The target is ribosomal silencing factor RsfS from Verrucomicrobiota.

Target sequence: MRERFGVIEMCAHAASEKKAENLVLLDLRGISSWTDFFLIGSALSEPQLKAIASSIREQLRDRLQLQPLSVSGSPASQWIVIDYGGVVAHLFLKEKREFYAIENLWRDAPRLRGPWLDR

Starting nanobody, numbered sequentially along the chain: QLQLVESGGGLVQPGGSLRLSCEASGFTFSSYFMGWYRQAPGKQRELVAFIYTDGIVLYADSVKGRFTISRDNAKNTVYLQMNSLRPEDTAIYYCAAILLRFDGSYTYWGKGTPVTVSS

A model of the two together, with the target as the first chain:
Amino acid sequence: MRERFGVIEMCAHAASEKKAENLVLLDLRGISSWTDFFLIGSALSEPQLKAIASSIREQLRDRLQLQPLSVSGSPASQWIVIDYGGVVAHLFLKEKREFYAIENLWRDAPRLRGPWLDR
Amino acid sequence: QLQLVESGGGLVQPGGSLRLSCEASGFTFSSYFMGWYRQAPGKQRELVAFIYTDGIVLYADSVKGRFTISRDNAKNTVYLQMNSLRPEDTAIYYCAAILLRFDGSYTYWGKGTPVTVSS
Repeated sequence: MRERFGVIEMCAHAASEKKAENLVLLDLRGISSWTDFFLIGSALSEPQLKAIASSIREQLRDRLQLQPLSVSGSPASQWIVIDYGGVVAHLFLKEKREFYAIENLWRDAPRLRGPWLDR
Repeated sequence: QLQLVESGGGLVQPGGSLRLSCEASGFTFSSYFMGWYRQAPGKQRELVAFIYTDGIVLYADSVKGRFTISRDNAKNTVYLQMNSLRPEDTAIYYCAAILLRFDGSYTYWGKGTPVTVSS
């Protein structure tokens, strides 16, 4: 099998390593003109949220030489958005994710599957 | 005082158009994620359209292709252009502004502007 190296797959791997919960990867190609993929994940605590965000940023920097275009939020805000252009990561504490319900805007978007979902 | 004031709602026939505006005062608009939510009688509030600080836009499936969100940071205003309106679009429409900072998250809501789509 040919190994495919991609920004969304690296984000998912990095988040899974820090035990991100309810990890959802959305394929927005053909749905959004602004971005191709969303990663949405939950943390149970602010320290875990920090660990997930750091894991994503460090692995993309170290393995792909890729820096985000922007980062909004912090562990204290309980919602962090990391924008890589073609990939946007949304990381929440669980209650913030439910309150804003951002992912409901993508009900019909195809979900990507992979080893991060089976672990 | 930080305030959001919606305008542009009203009564319109099916197939018609309305343009909602939400003007912000008392803060730097460009740092906020902006959203339009709506709430029909007896229903929960739902997110309809969302615009990021960098201009990425997202829509609920029920309005995609008919509604357009945009922002004018110089005027501290976000817009919702609503075309091809249907009776099921009848609701009170609320503007929301969300700031994710290092020390927390801050959310501001407007008072709402009613939209009625009826023969």

Every structure here, and every verdict on whether a mutation helps, hurts or leaves binding alone, is computed rather than measured.

## Variant 1: I56Y

Q: What does I56Y, a larger aromatic side chain in CDR2, do?

A: Predicted binding is about the same, so the starting sequence remains the working design. The binder's Ile56 rests against target Trp34. Tyrosine keeps that contact and also reaches target Thr35 and Phe38, but touching more surface brings no clear benefit.

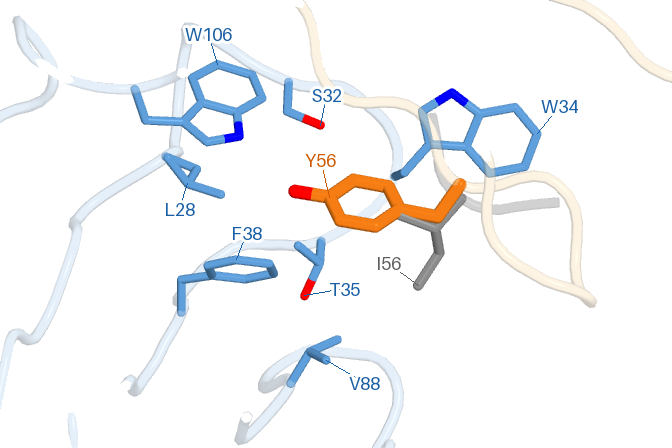
I56Y near target Trp34, Thr35 and Phe38, with the old side chain in gray, the new one in orange and target residues in blue. Only one of the repeated predictions is pictured each time, with dashes for its possible hydrogen bonds; the description keeps to bonds found in a majority of the models.

## Variant 2: D54N

Q: What happens when D54N removes a negative charge from CDR2?

A: The variant outperforms the working design in silico and takes its place. The binder's Asp54 lies near target Asp83, putting two negative charges together. Asparagine is similar in size but neutral, and it hydrogen bonds to Asp83. Relief from repulsion is a likely reason for the gain.

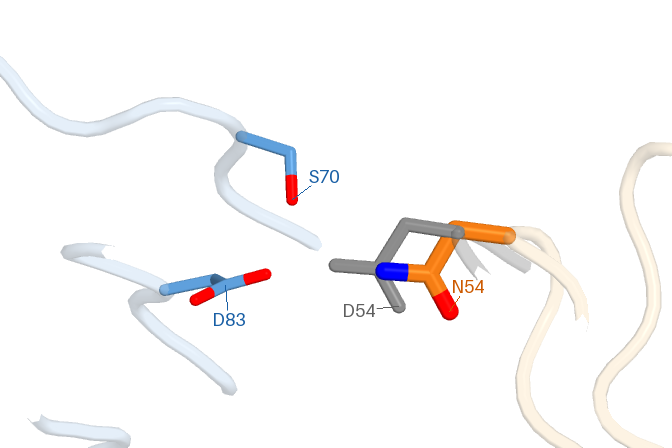
D54N beside target Ser70 and Asp83.

## Variant 3: I56Y

Q: How does I56Y fare with Asn54 in the binder?

A: Predicted binding is stronger, and the working design becomes D54N/I56Y. Where isoleucine meets only target Trp34, tyrosine also lies against target Ser32 and hydrogen bonds to it. The bond from binder Asn54 to target Asp83 disappears, though the charge conflict stays resolved. The value of this tyrosine seems to depend on its neighbors.

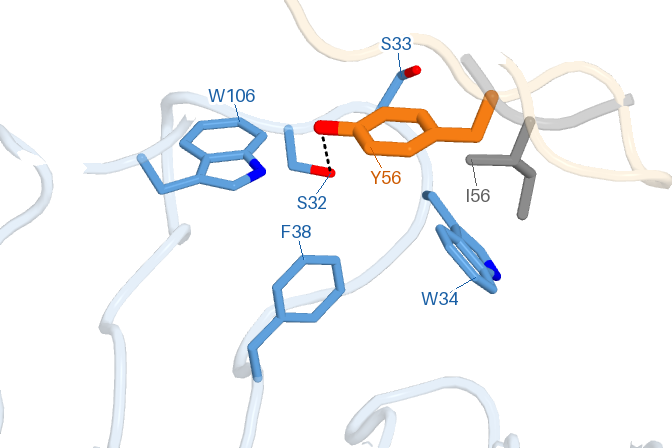
I56Y with target Ser32, Ser33 and Trp34.

## Variant 4: L58Y

Q: What comes of placing another tyrosine in CDR2 with L58Y?

A: It underperforms in silico and is dropped. The binder's Leu58 sits among the hydrophobic target residues Ile102, Leu105 and Trp106. Tyrosine keeps Trp106 but trades the others for target Phe38 and Thr35, hydrogen bonding to the latter. The nanobody shifts, separating its Phe33 from target Trp79 and its Tyr52 from target Trp34, which may cost more than the new bond provides.

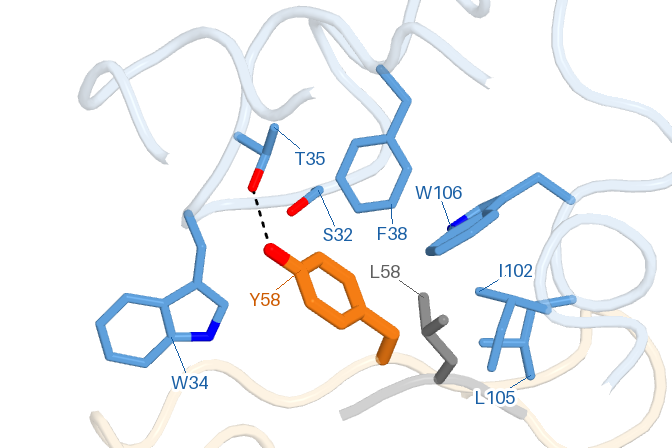
L58Y among target Thr35, Phe38, Ile102, Leu105 and Trp106.

## Variant 5: F33R

Q: How does F33R, exchanging a CDR1 ring for a positive charge, compare?

A: Predicted binding is far weaker, so Phe33 stays. Its ring lies against target Trp79 and Val81, a nonpolar patch that probably suits a charged group poorly. The arginine variant cannot be placed reliably on the target, leaving no new contacts to interpret.

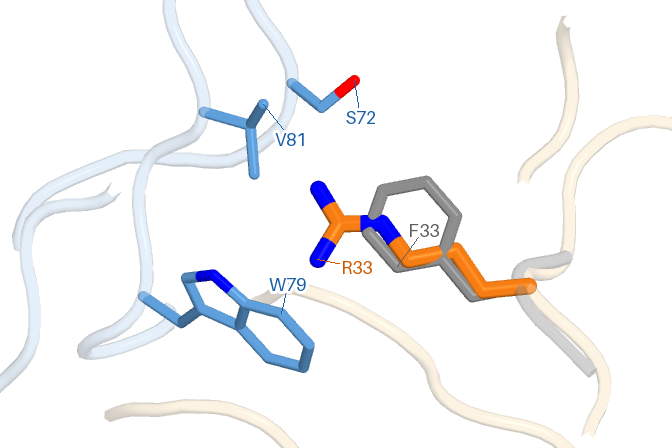
F33R laid onto the earlier design's pose, near target Ser72, Trp79 and Val81.

## Variant 6: S105L

Q: What does S105L, a polar-to-hydrophobic swap in CDR3, change?

A: This variant outperforms in silico, making D54N/I56Y/S105L the working design. The binder's Ser105 hydrogen bonds to target Lys96 and the backbone of target Ser77. Leucine gives up both bonds and nestles against target Ser77, Lys96 and Tyr100. Covering an aromatic ring and the carbon chain of a lysine may be worth more than polar bonds that water could also supply.

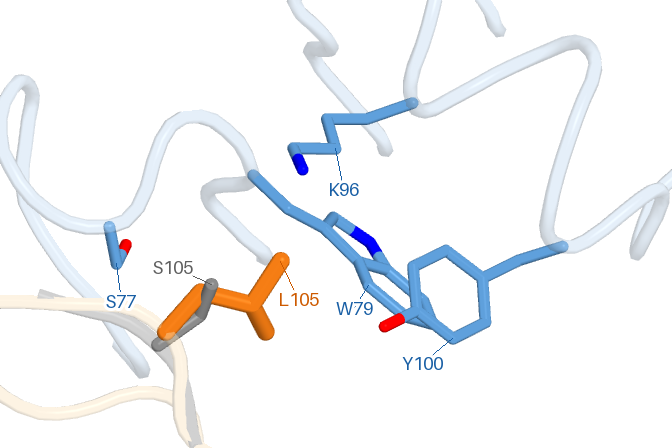
S105L next to target Ser77, Lys96 and Tyr100.

## Variant 7: L105D

Q: And if L105D puts a negative charge at the same position?

A: Predicted binding weakens, and leucine is retained. Aspartate still touches target Ser77, but replaces the packing against target Lys96 and Tyr100 with a salt bridge and a hydrogen bond, respectively. Elsewhere, binder Leu100 touches target Gly73 but loses their backbone bond, and binder Trp109 leaves target Phe99. Again, this site appears to prefer nonpolar contact, perhaps because stripping water from a charge is costly.

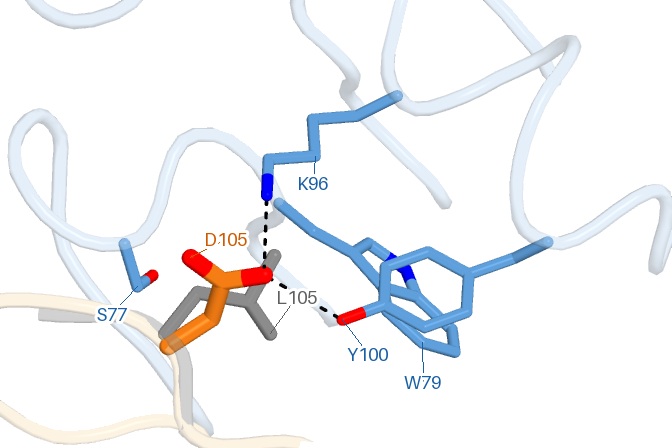
L105D with target Ser77, Lys96 and Tyr100.

## Variant 8: F33I

Q: What is the effect of F33I, which keeps this CDR1 position hydrophobic?

A: It underperforms by a wide margin in silico and is set aside. Isoleucine makes no lasting contact, whereas phenylalanine reaches target Trp79 and Val81. Binder Phe50 now meets Trp79, but the backbone bond between binder Leu100 and target Gly73 is lost. Together with F33R, this suggests that the ring's reach and flat shape matter.

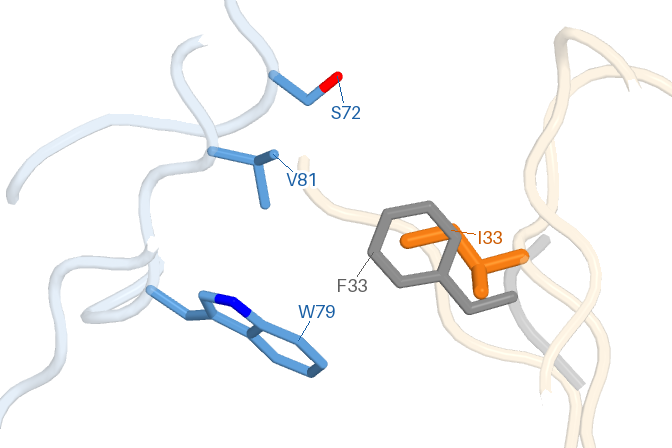
F33I facing target Ser72, Trp79 and Val81.

## Variant 9: Y59T

Q: Does Y59T, a smaller side chain in CDR2, make a difference?

A: Predicted binding holds level, and the working design keeps Tyr59. Both residues only graze target Leu105, so there is probably little to lose. A new contact between binder Phe50 and target Trp79 brings no evident advantage.

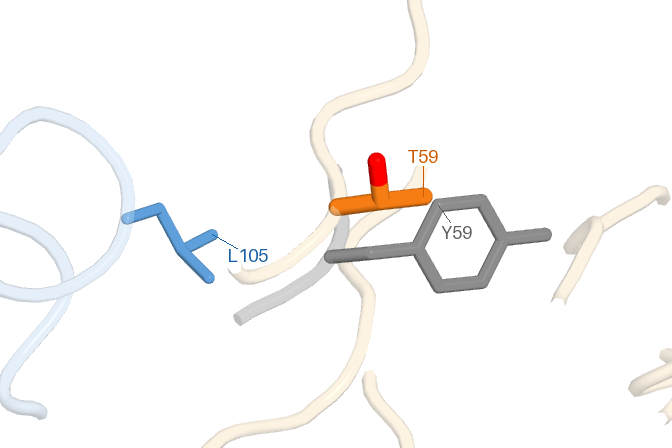
Y59T near target Leu105.

## Variant 10: L58Y

Q: How does L58Y behave now that the binder carries S105L?

A: This time it ties in silico, and Leu58 stays. Leucine contacts target Leu105 and Trp106, while tyrosine contacts target Trp34 and Trp106 and hydrogen bonds to target Ser32. The exchange looks roughly even, and tyrosine improves on leucine in neither background.

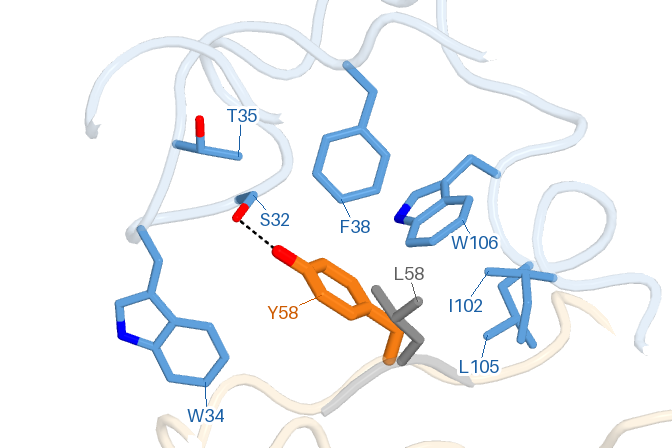
L58Y among target Ser32, Trp34, Leu105 and Trp106.

## Variant 11: R101S

Q: What happens when R101S shortens a charged CDR3 side chain to a neutral one?

A: There is little change in predicted binding, and the mutation is not carried forward. Arginine and serine both make a backbone hydrogen bond to target Ser74. An interaction made through the main chain would explain why the side chain matters so little.

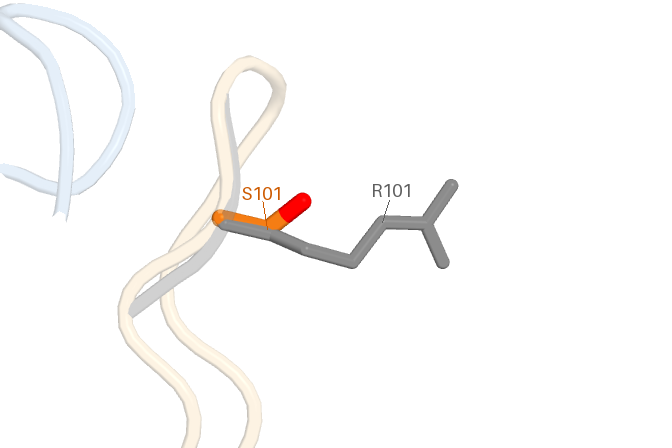
R101S, with no target residue close enough to be drawn.

## Variant 12: I98L

Q: How does I98L, a swap between isomers in CDR3, turn out?

A: Predicted binding is weaker, so Ile98 remains. Either side chain contacts target Trp79 and Tyr100. Binder Trp109 loses target Phe99, while binder Leu100 gains a contact with target Gly73. Different branching may disturb the nearby fit, but the contacts give no clear explanation.

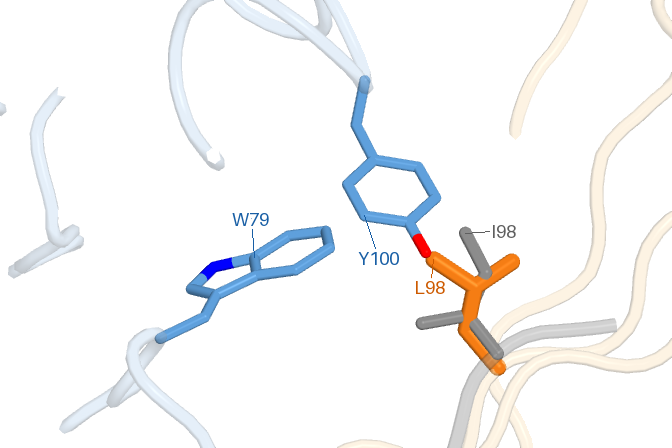
I98L against target Trp79 and Tyr100.

## Variant 13: T107I

Q: What follows when T107I makes a CDR3 threonine nonpolar?

A: The variant heavily underperforms in silico and is discarded. The binder's Thr107 both touches target Tyr100 and hydrogen bonds to it, whereas isoleucine can only touch. Binder Phe33 also loses target Trp79, and binder Ile98 loses Tyr100, although binder Tyr56 gains a bond to target Asp83. The threonine hydroxyl may hold the surrounding interface in register.

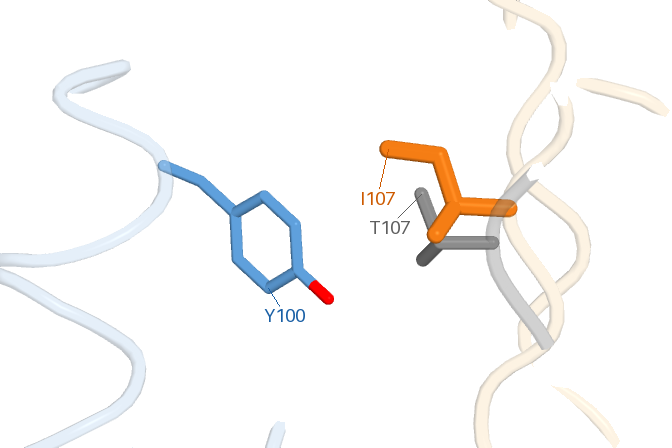
T107I beside target Tyr100.

## Variant 14: G104Y

Q: What does G104Y do by adding a side chain to CDR3?

A: Predicted binding is much weaker, and glycine stays. The binder's Gly104 just brushes target Ala76 and Ser77, and tyrosine brushes only Ser77, which hardly explains so large a drop. The loop may need a backbone shape that glycine adopts more easily.

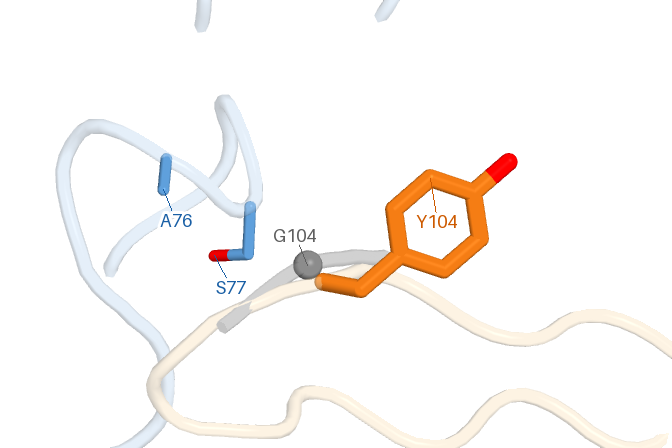
G104Y near target Ala76 and Ser77.

## Variant 15: S31D

Q: Does adding a negative charge to CDR1 with S31D matter?

A: The variant roughly matches the working design in silico and is not adopted. Neither serine nor aspartate makes a persistent contact with the target, consistent with a position outside the interface.

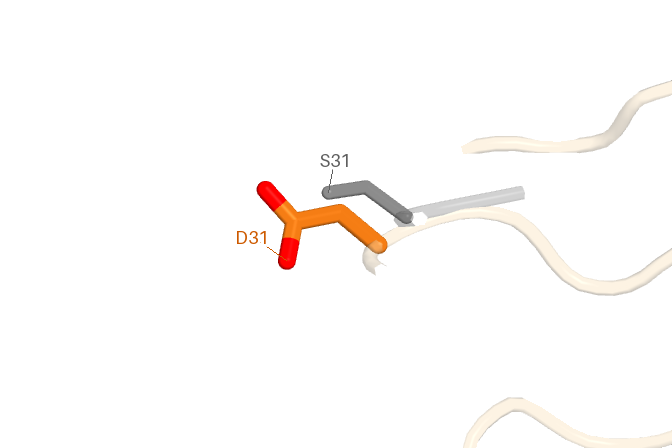
S31D, with no target residue near enough to show.

## Variant 16: Y56N

Q: Where does Y56N, replacing a CDR2 ring with a small amide, land?

A: Predicted binding is essentially unchanged, so Tyr56 is kept. Asparagine still touches target Trp34 but loses the contact and hydrogen bond with target Ser32. Meanwhile, binder Phe50 meets target Trp79 and binder Lys64 meets target Trp106, possibly compensating. The Ser32 bond appears dispensable here.

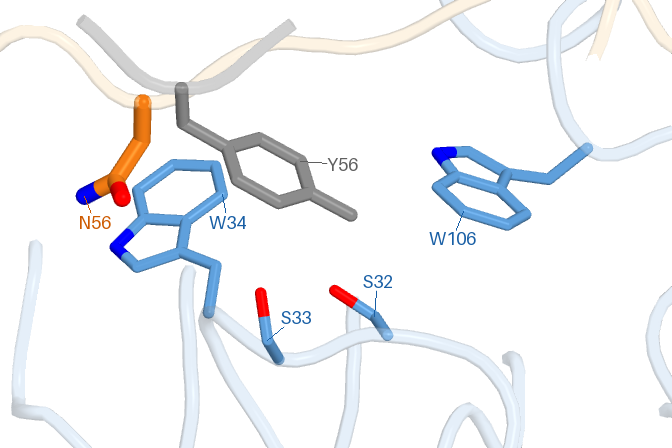
Y56N with target Ser32, Trp34 and Trp106.

## The best design

The best design is D54N/I56Y/S105L. It far outperforms the starting nanobody in silico, and its interface is modelled with moderate confidence.

Final sequence: QLQLVESGGGLVQPGGSLRLSCEASGFTFSSYFMGWYRQAPGKQRELVAFIYTNGYVLYADSVKGRFTISRDNAKNTVYLQMNSLRPEDTAIYYCAAILLRFDGLYTYWGKGTPVTVSS

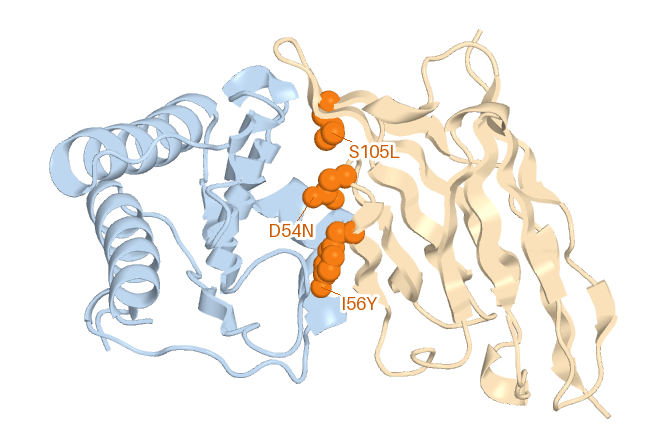
The whole final complex, with the target in pale blue, the binder in pale orange and the side chains changed by D54N/I56Y/S105L as orange spheres.

## What RsfS wants from a binder

The predictions favor well-fitted hydrophobic side chains around target Trp79, Val81 and Tyr100. On the binder, that means an aromatic Phe33, isoleucine over leucine at 98, and leucine over serine or aspartate at 105. They also favor Thr107, with its hydrogen bond to target Tyr100, and glycine at 104. Binder residues 100 to 102 add backbone bonds to target Gly73 and Ser74.

A second hydrophobic patch, target Ile102, Leu105 and Trp106, is covered by binder Leu47, Phe50 and Leu58, while binder Tyr52 hydrogen bonds to target His90. Of these binder positions, only 58 is varied here. Near target Asp83, the predictions prefer neutral asparagine to aspartate at binder position 54. With that in place, tyrosine beats isoleucine at 56, beside target Trp34, though asparagine does about as well as tyrosine. Binder positions 31, 59 and 101 tolerate the mutations tried.

The largest predicted losses come from removing the ring at binder position 33, making 107 nonpolar and adding bulk at 104. Negative charges at 54 and 105 are also best avoided, even when, as at 105, a salt bridge is on offer.